Side-chain replacements in a nanobody against a UBA domain-containing protein

The target is a UBA domain-containing protein from Actinomycetota.

Target sequence: MGETTEIIEPNGGEHSKVESWRLHVLMEAGYPLSLAERLAGSEADLHRAVELVGQGCAPETAVEILL

Starting nanobody, numbered sequentially along the chain: QVQLQESGGGLVQPGSSLRLSCAASGFTFSNYNMHWVRQAPGKGPEWVSIITWDGNEANYATSVKGRFSISRDNPSKTLYLQMNSLRPEDSAVYYCARVTLRSDYDPNGVYAIMYRGQGTQVTVSS

All structures and binding effects here are computed, and none has been checked by experiment.

Problem 1. The first step changes the binder's alanine 58 to tryptophan and asparagine 59 to aspartate in CDR2, and tyrosine 111 to lysine in CDR3. How does predicted binding respond?

Solution. It is improved, and this variant becomes the working design. Trp58 grazes target Leu33, as alanine does, and also Met27. Asp59 still rests against target Leu23 and Leu33, but trades a hydrogen bond to Glu37 for a close approach of like charges. Position 111 shifts from target Ile8 to Glu6, which may suit lysine's positive charge. Binder Val110 and Ile113 gain packing on target Val50 and Glu6, respectively. No single replacement can take the credit.

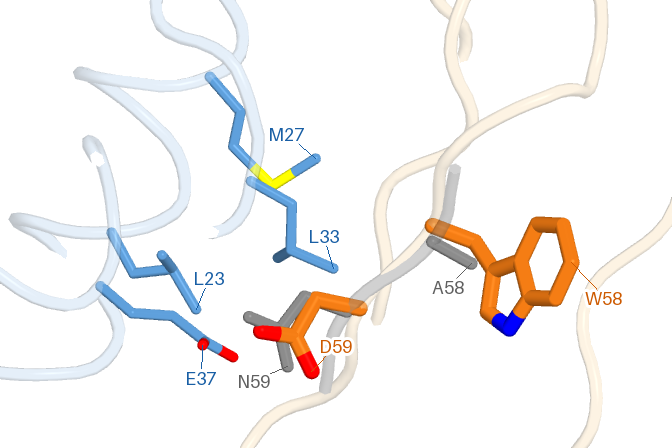
Asparagine 59 to aspartate and alanine 58 to tryptophan, with old side chains gray, new ones orange, and target Leu23, Met27, Leu33 and Glu37 blue. Throughout, dashed lines are the polar contacts of just the one model drawn; the text goes by what most predictions agree on, which may be fewer bonds.

Problem 2. What follows from changing aspartate 106 to phenylalanine, glycine 109 to isoleucine and tyrosine 115 to lysine, all in CDR3?

Solution. Predicted affinity falls, so the working design stays. Position 106 loses a backbone hydrogen bond with target His47, which position 109 only brushes either way. Lys115 gives up tyrosine's packing on target Thr4, and binder Ala112 loses its backbone pairing with target Ile7. Any of these losses could contribute.

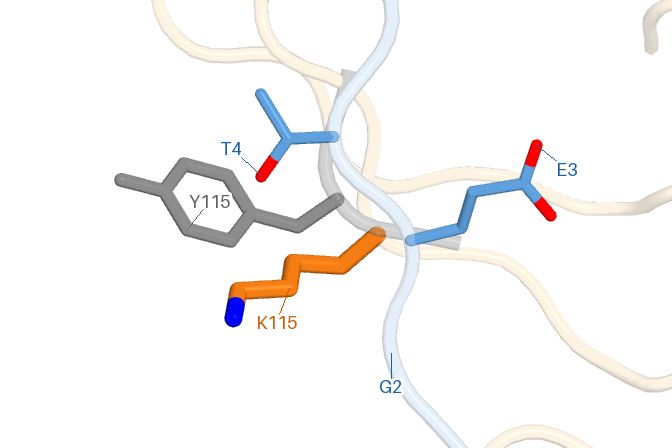
Tyrosine 115 to lysine, with target Gly2, Glu3 and Thr4.

Problem 3. This step takes tryptophan 58 to glycine in CDR2, with leucine 101 to asparagine and methionine 114 to phenylalanine in CDR3. What is the result?

Solution. Predicted binding is greatly reduced, and the complex cannot be modeled reliably. In the working design, Leu101 lies against target Val25, Glu28, Ala29 and Val50, while Met114 packs against Thr5 and Ile7. Polar asparagine may suit that largely nonpolar first patch poorly, though the three effects cannot be separated.

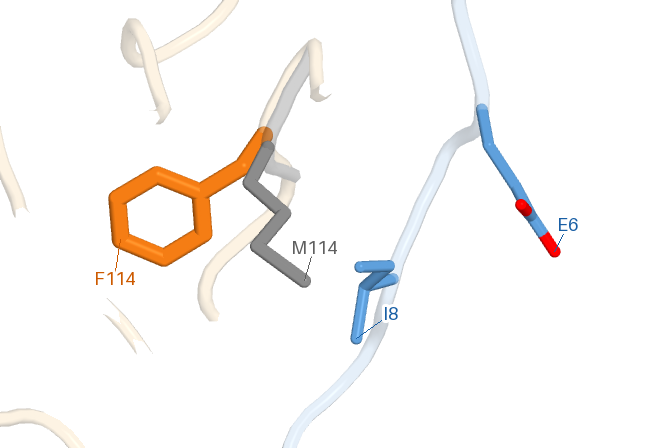
Methionine 114 to phenylalanine, binders superimposed, with target Glu6 and Ile8.

Problem 4. What does asparagine 33 to histidine, in CDR1, do alone?

Solution. It is predicted to destabilize the complex severely. Asn33 hydrogen-bonds to target Glu28, and a bulkier ring may be unable to reproduce that geometry. The variant's structure is too uncertain to confirm this.

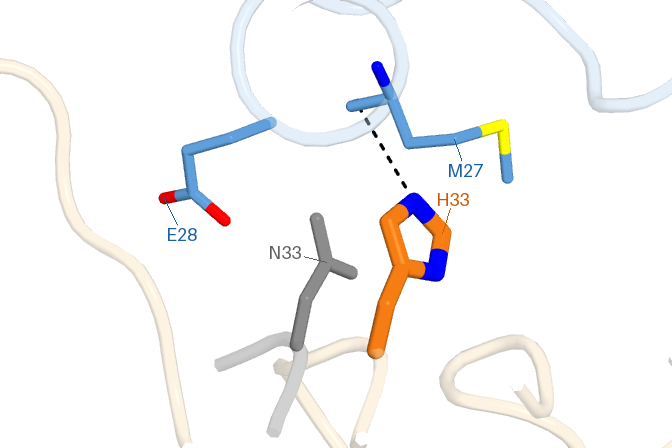
Asparagine 33 to histidine, with target Met27 and Glu28.

Problem 5. How does glutamate 57 to aspartate, in CDR2, compare with the working design?

Solution. It is inferior by the score. Glu57 packs against target Leu33 and hydrogen-bonds to its backbone, whereas Asp57 only skims Met27 and Leu33. The charge is the same, so the shorter reach probably accounts for the loss.

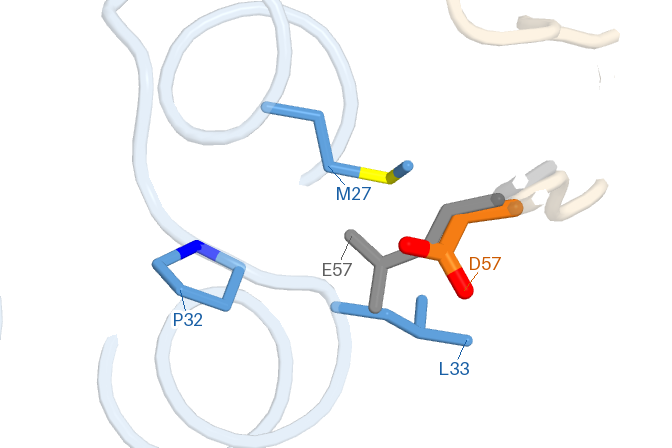
Glutamate 57 to aspartate, with target Met27, Pro32 and Leu33.

Problem 6. Histidine 35 to asparagine in CDR1 accompanies valine 110 to tryptophan and isoleucine 113 to histidine in CDR3. What happens?

Solution. Predicted affinity falls sharply, leaving no dependable picture of the new contacts. Beforehand, His35 hydrogen-bonds to target Glu28, Val110 sits against Leu46, His47 and Val50, and Ile113 against Glu6. Asparagine may be too short or tryptophan too large, but neither is tested alone.

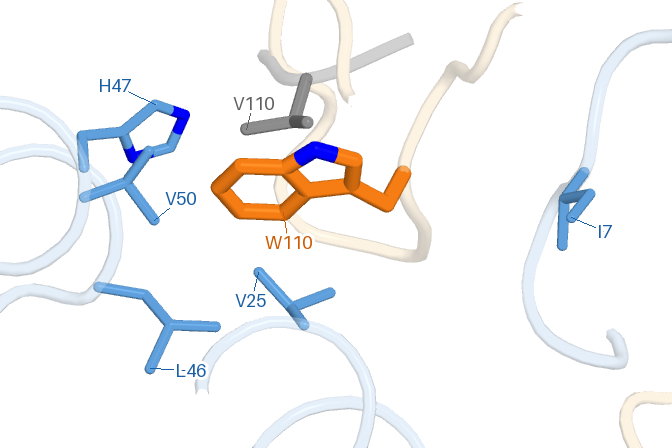
Valine 110 to tryptophan, binders superimposed, with target Ile7, Val25, Leu46, His47 and Val50.

Problem 7. What is the effect of alanine 112 to tyrosine in CDR3?

Solution. The variant is a poorer predicted binder. Both residues pair with the backbone of target Ile7 and pack against Ile7 and Trp21. Elsewhere, binder Arg102 gains a salt bridge to target Glu6 and Val110 a backbone bond to Glu9, while binder Trp47, Ile50 and Ser103 lose contacts with target Ile7, Glu28 and His47, respectively. This mixed exchange does not clearly explain the result.

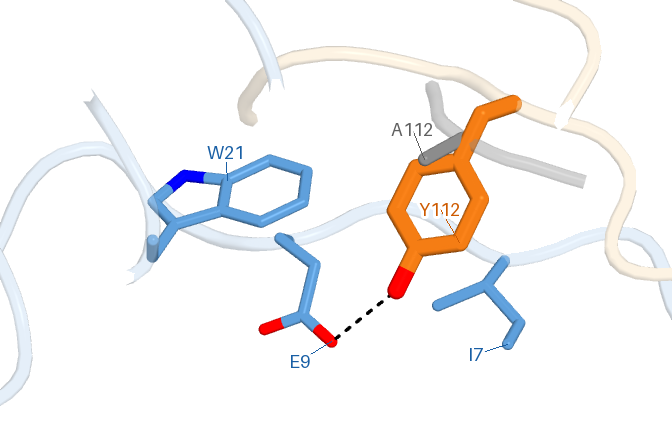
Alanine 112 to tyrosine, with target Ile7, Glu9 and Trp21.

Problem 8. How does the design fare with threonine 52 to leucine in CDR2, plus valine 110 to glutamine and isoleucine 113 to serine in CDR3?

Solution. It is far inferior by the score, and its placement on the target is uncertain. Thr52 has only marginal contact with target Met27, whereas Val110 packs around target Leu46 and Ile113 against Glu6. Making both nonpolar side chains polar is a plausible cause, although Leu52 may contribute.

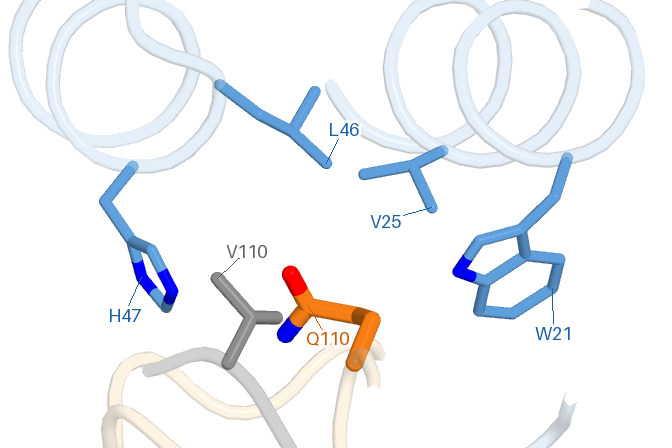
Valine 110 to glutamine, binders superimposed, with target Trp21, Val25, Leu46 and His47.

Problem 9. What does serine 103 to leucine do in CDR3?

Solution. Predicted affinity rises greatly, and Leu103 joins the working design. Ser103 offers only a backbone hydrogen bond with target His47, whereas leucine lies across His47, Val50 and Glu51 on one face of a helix. Binder Tyr105 and Asn108 also settle against His47, although Pro107 loses its backbone bond there and Val110 loses its packing on target Val50. Covering this helix face with a larger nonpolar side chain probably outweighs those losses.

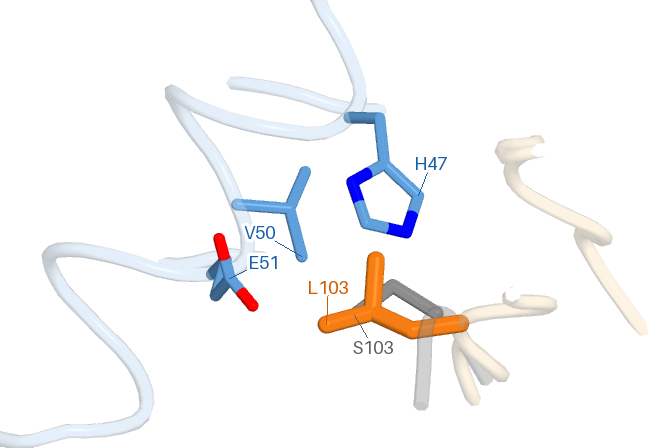
Serine 103 to leucine, with target His47, Val50 and Glu51.

Problem 10. This step changes aspartate 59 to asparagine in CDR2, with valine 110 to leucine and lysine 111 to tyrosine in CDR3. What is the outcome?

Solution. Predicted binding is reduced, and the step is not kept. Asn59 regains its hydrogen bond to target Glu37, Leu110 reaches Val50, and position 111 moves from Glu6 to Ile7. However, binder Tyr105 and Asn108 stop packing against target His47, Ala112 stops packing against target Ile7, and binder Lys43 nears the similarly charged target Lys17. An attractive local bond does not guarantee a net gain.

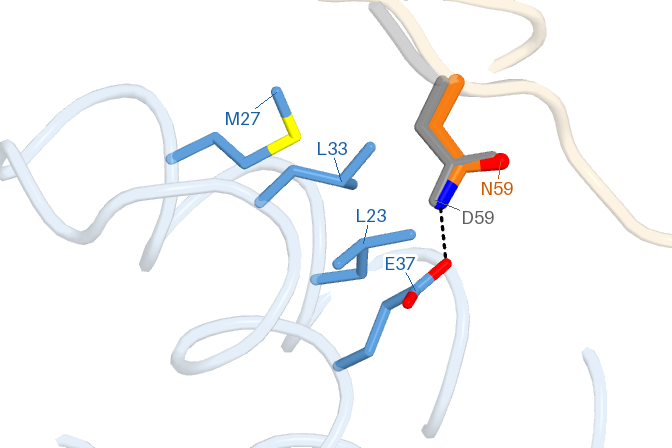
Aspartate 59 to asparagine, with target Leu23, Met27, Leu33 and Glu37.

Problem 11. What comes of glutamate 57 to leucine in CDR2, together with alanine 112 to lysine and methionine 114 to tyrosine in CDR3?

Solution. The set is predicted to destabilize the complex strongly, and no trustworthy arrangement emerges. Leucine cannot make Glu57's side-chain hydrogen bond to target Leu33. Ala112 and Met114 pair with the target backbone at Ile7 and Thr5, an alignment that bulkier side chains might disturb. The share of each replacement is unknown.

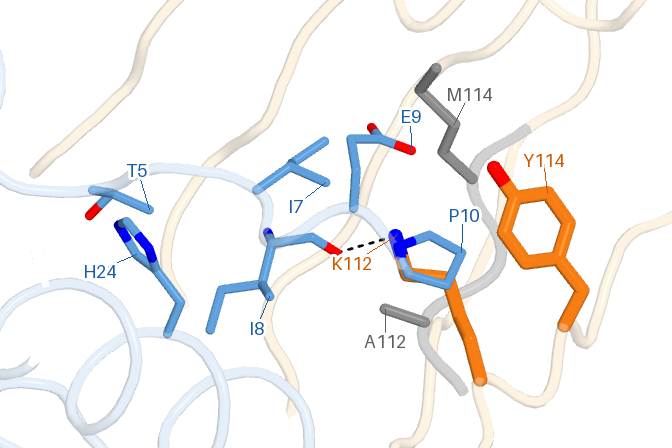
Alanine 112 to lysine and methionine 114 to tyrosine, with target residues including Thr5, Ile7 and Glu9.

Problem 12. How does asparagine 108 to tyrosine, in CDR3, affect the design?

Solution. Predicted binding is essentially unchanged, so Asn108 stays. Tyrosine keeps the packing on target His47, extends it to Asp45 and hydrogen-bonds to both. The extra contacts bring no clear benefit, perhaps because the new bonds merely replace bonds to water.

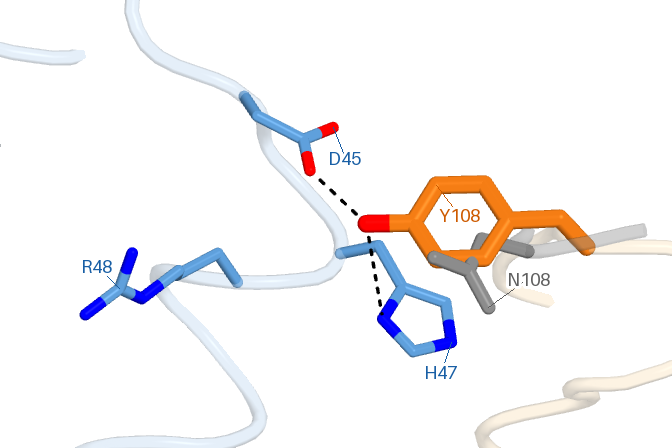
Asparagine 108 to tyrosine, with target Asp45, His47 and Arg48.

Problem 13. What about the neighboring replacement, glycine 109 to methionine?

Solution. This gives a poorer predicted binder. Either residue makes only glancing contact with target His47, while binder Thr62 and Tyr105 lose packing on target Ser16 and His47, respectively. Glycine may permit a loop shape that larger residues resist, which would also fit the isoleucine in step 2.

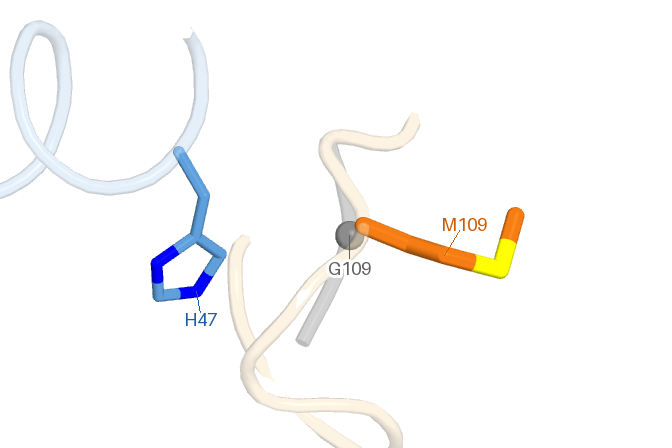
Glycine 109 to methionine, with target His47.

Problem 14. What results from leucine 101 to tyrosine in CDR3?

Solution. Predicted affinity falls steeply, and the new contacts cannot be assigned with confidence. Leucine fits against target Val25, Glu28, Ala29 and Val50, where a long, rigid ring with a polar tip probably does not. Together with the asparagine in step 3, this suggests that both size and nonpolar character matter.

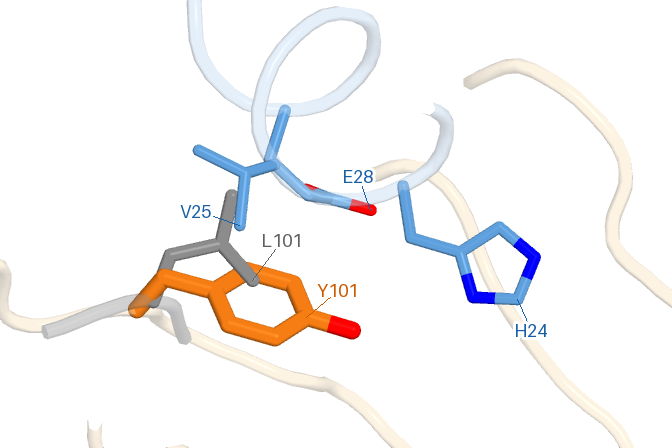
Leucine 101 to tyrosine, binders superimposed, with target His24, Val25 and Glu28.

Problem 15. How does isoleucine 50 to glutamine, in CDR2, turn out?

Solution. Predicted binding is much reduced, with no reliable model of the bound state. Ile50 rests against target Met27, a pairing of nonpolar side chains. Glutamine would put an amide there, probably at a cost if it is buried without a hydrogen-bond partner.

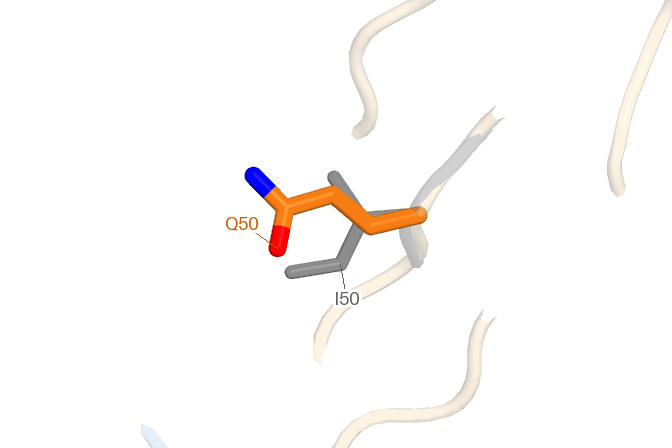
Isoleucine 50 to glutamine, binders superimposed.

Problem 16. Asparagine 33 to histidine in CDR1 now comes with alanine 112 to glycine and tyrosine 115 to leucine in CDR3. What follows?

Solution. The variant is far inferior by the score, and its binding geometry is unresolved. The original residues supply a hydrogen bond to target Glu28 and packing on Ile7 and Thr4, respectively. Step 4 suggests that His33 could suffice for the drop, so little can be concluded about the other replacements.

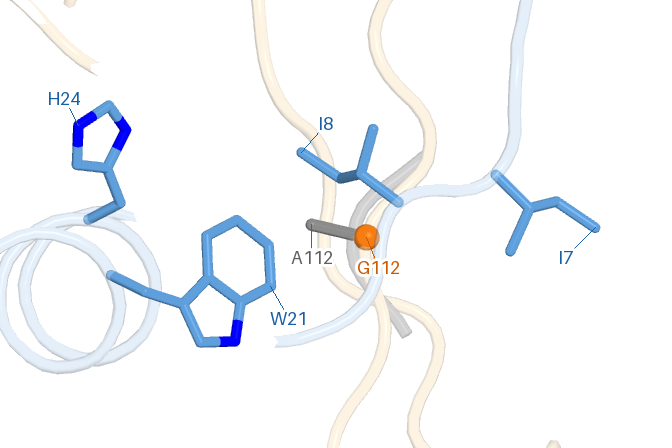
Alanine 112 to glycine, with target Ile7, Ile8, Trp21 and His24.

Problem 17. What is the combined effect of asparagine 33 to glycine in CDR1, aspartate 59 to leucine in CDR2 and leucine 101 to phenylalanine in CDR3?

Solution. The result is a much poorer predicted binder that cannot be placed securely on the target. Leu59 removes the like charge near target Glu37, but Gly33 has no side chain to bond with Glu28, and Phe101 may crowd the patch around Val25. Both concerns echo earlier single replacements, though neither is isolated here.

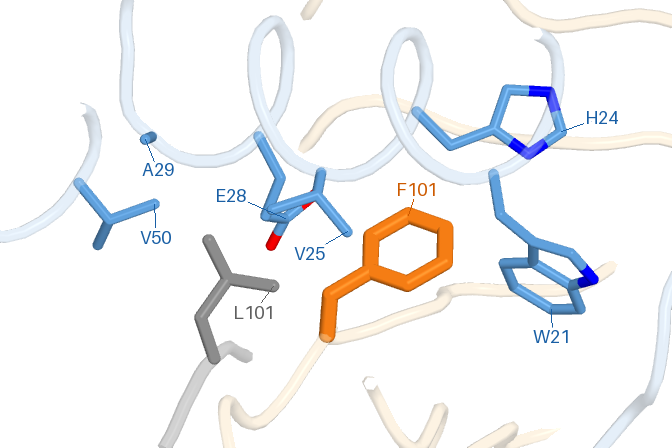
Leucine 101 to phenylalanine, with target residues including Val25, Glu28, Ala29 and Val50.

The best design overall comes from step 9 and is far superior to the start by the score. It carries Trp58, Asp59, Leu103 and Lys111.

Final sequence: QVQLQESGGGLVQPGSSLRLSCAASGFTFSNYNMHWVRQAPGKGPEWVSIITWDGNEWDYATSVKGRFSISRDNPSKTLYLQMNSLRPEDSAVYYCARVTLRLDYDPNGVKAIMYRGQGTQVTVSS

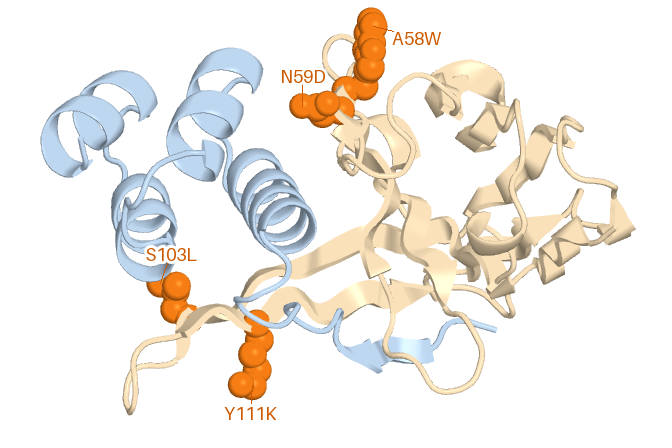
The final complex, with the target pale blue, the binder pale orange and side chains that differ from the start as orange spheres.

The predictions favor a binder that covers the target's helices with medium-sized aliphatic side chains: Leu101 against Val25, Ala29 and Val50, Leu103 against His47, Val50 and Glu51, and Ile50 against Met27. Binder Val110 fits this pattern, though it is only varied in combination. Polar contacts appear to need a particular length and shape, with binder Asn33 and His35 bonding to target Glu28, and binder Glu57 reaching the backbone of target Leu33.

The favored design also pairs the backbones of Ala112, Met114 and framework Arg116 with target Ile7, Thr5 and Glu3, keeping alanine at 112 and glycine at 109. Trp58, Asp59 and Lys111 are supported only as a group. In the binder, the predictions weigh against aromatic or polar residues at 101, glutamine at 50, histidine at 33, a shorter acid at 57 and added bulk at 109 or 112.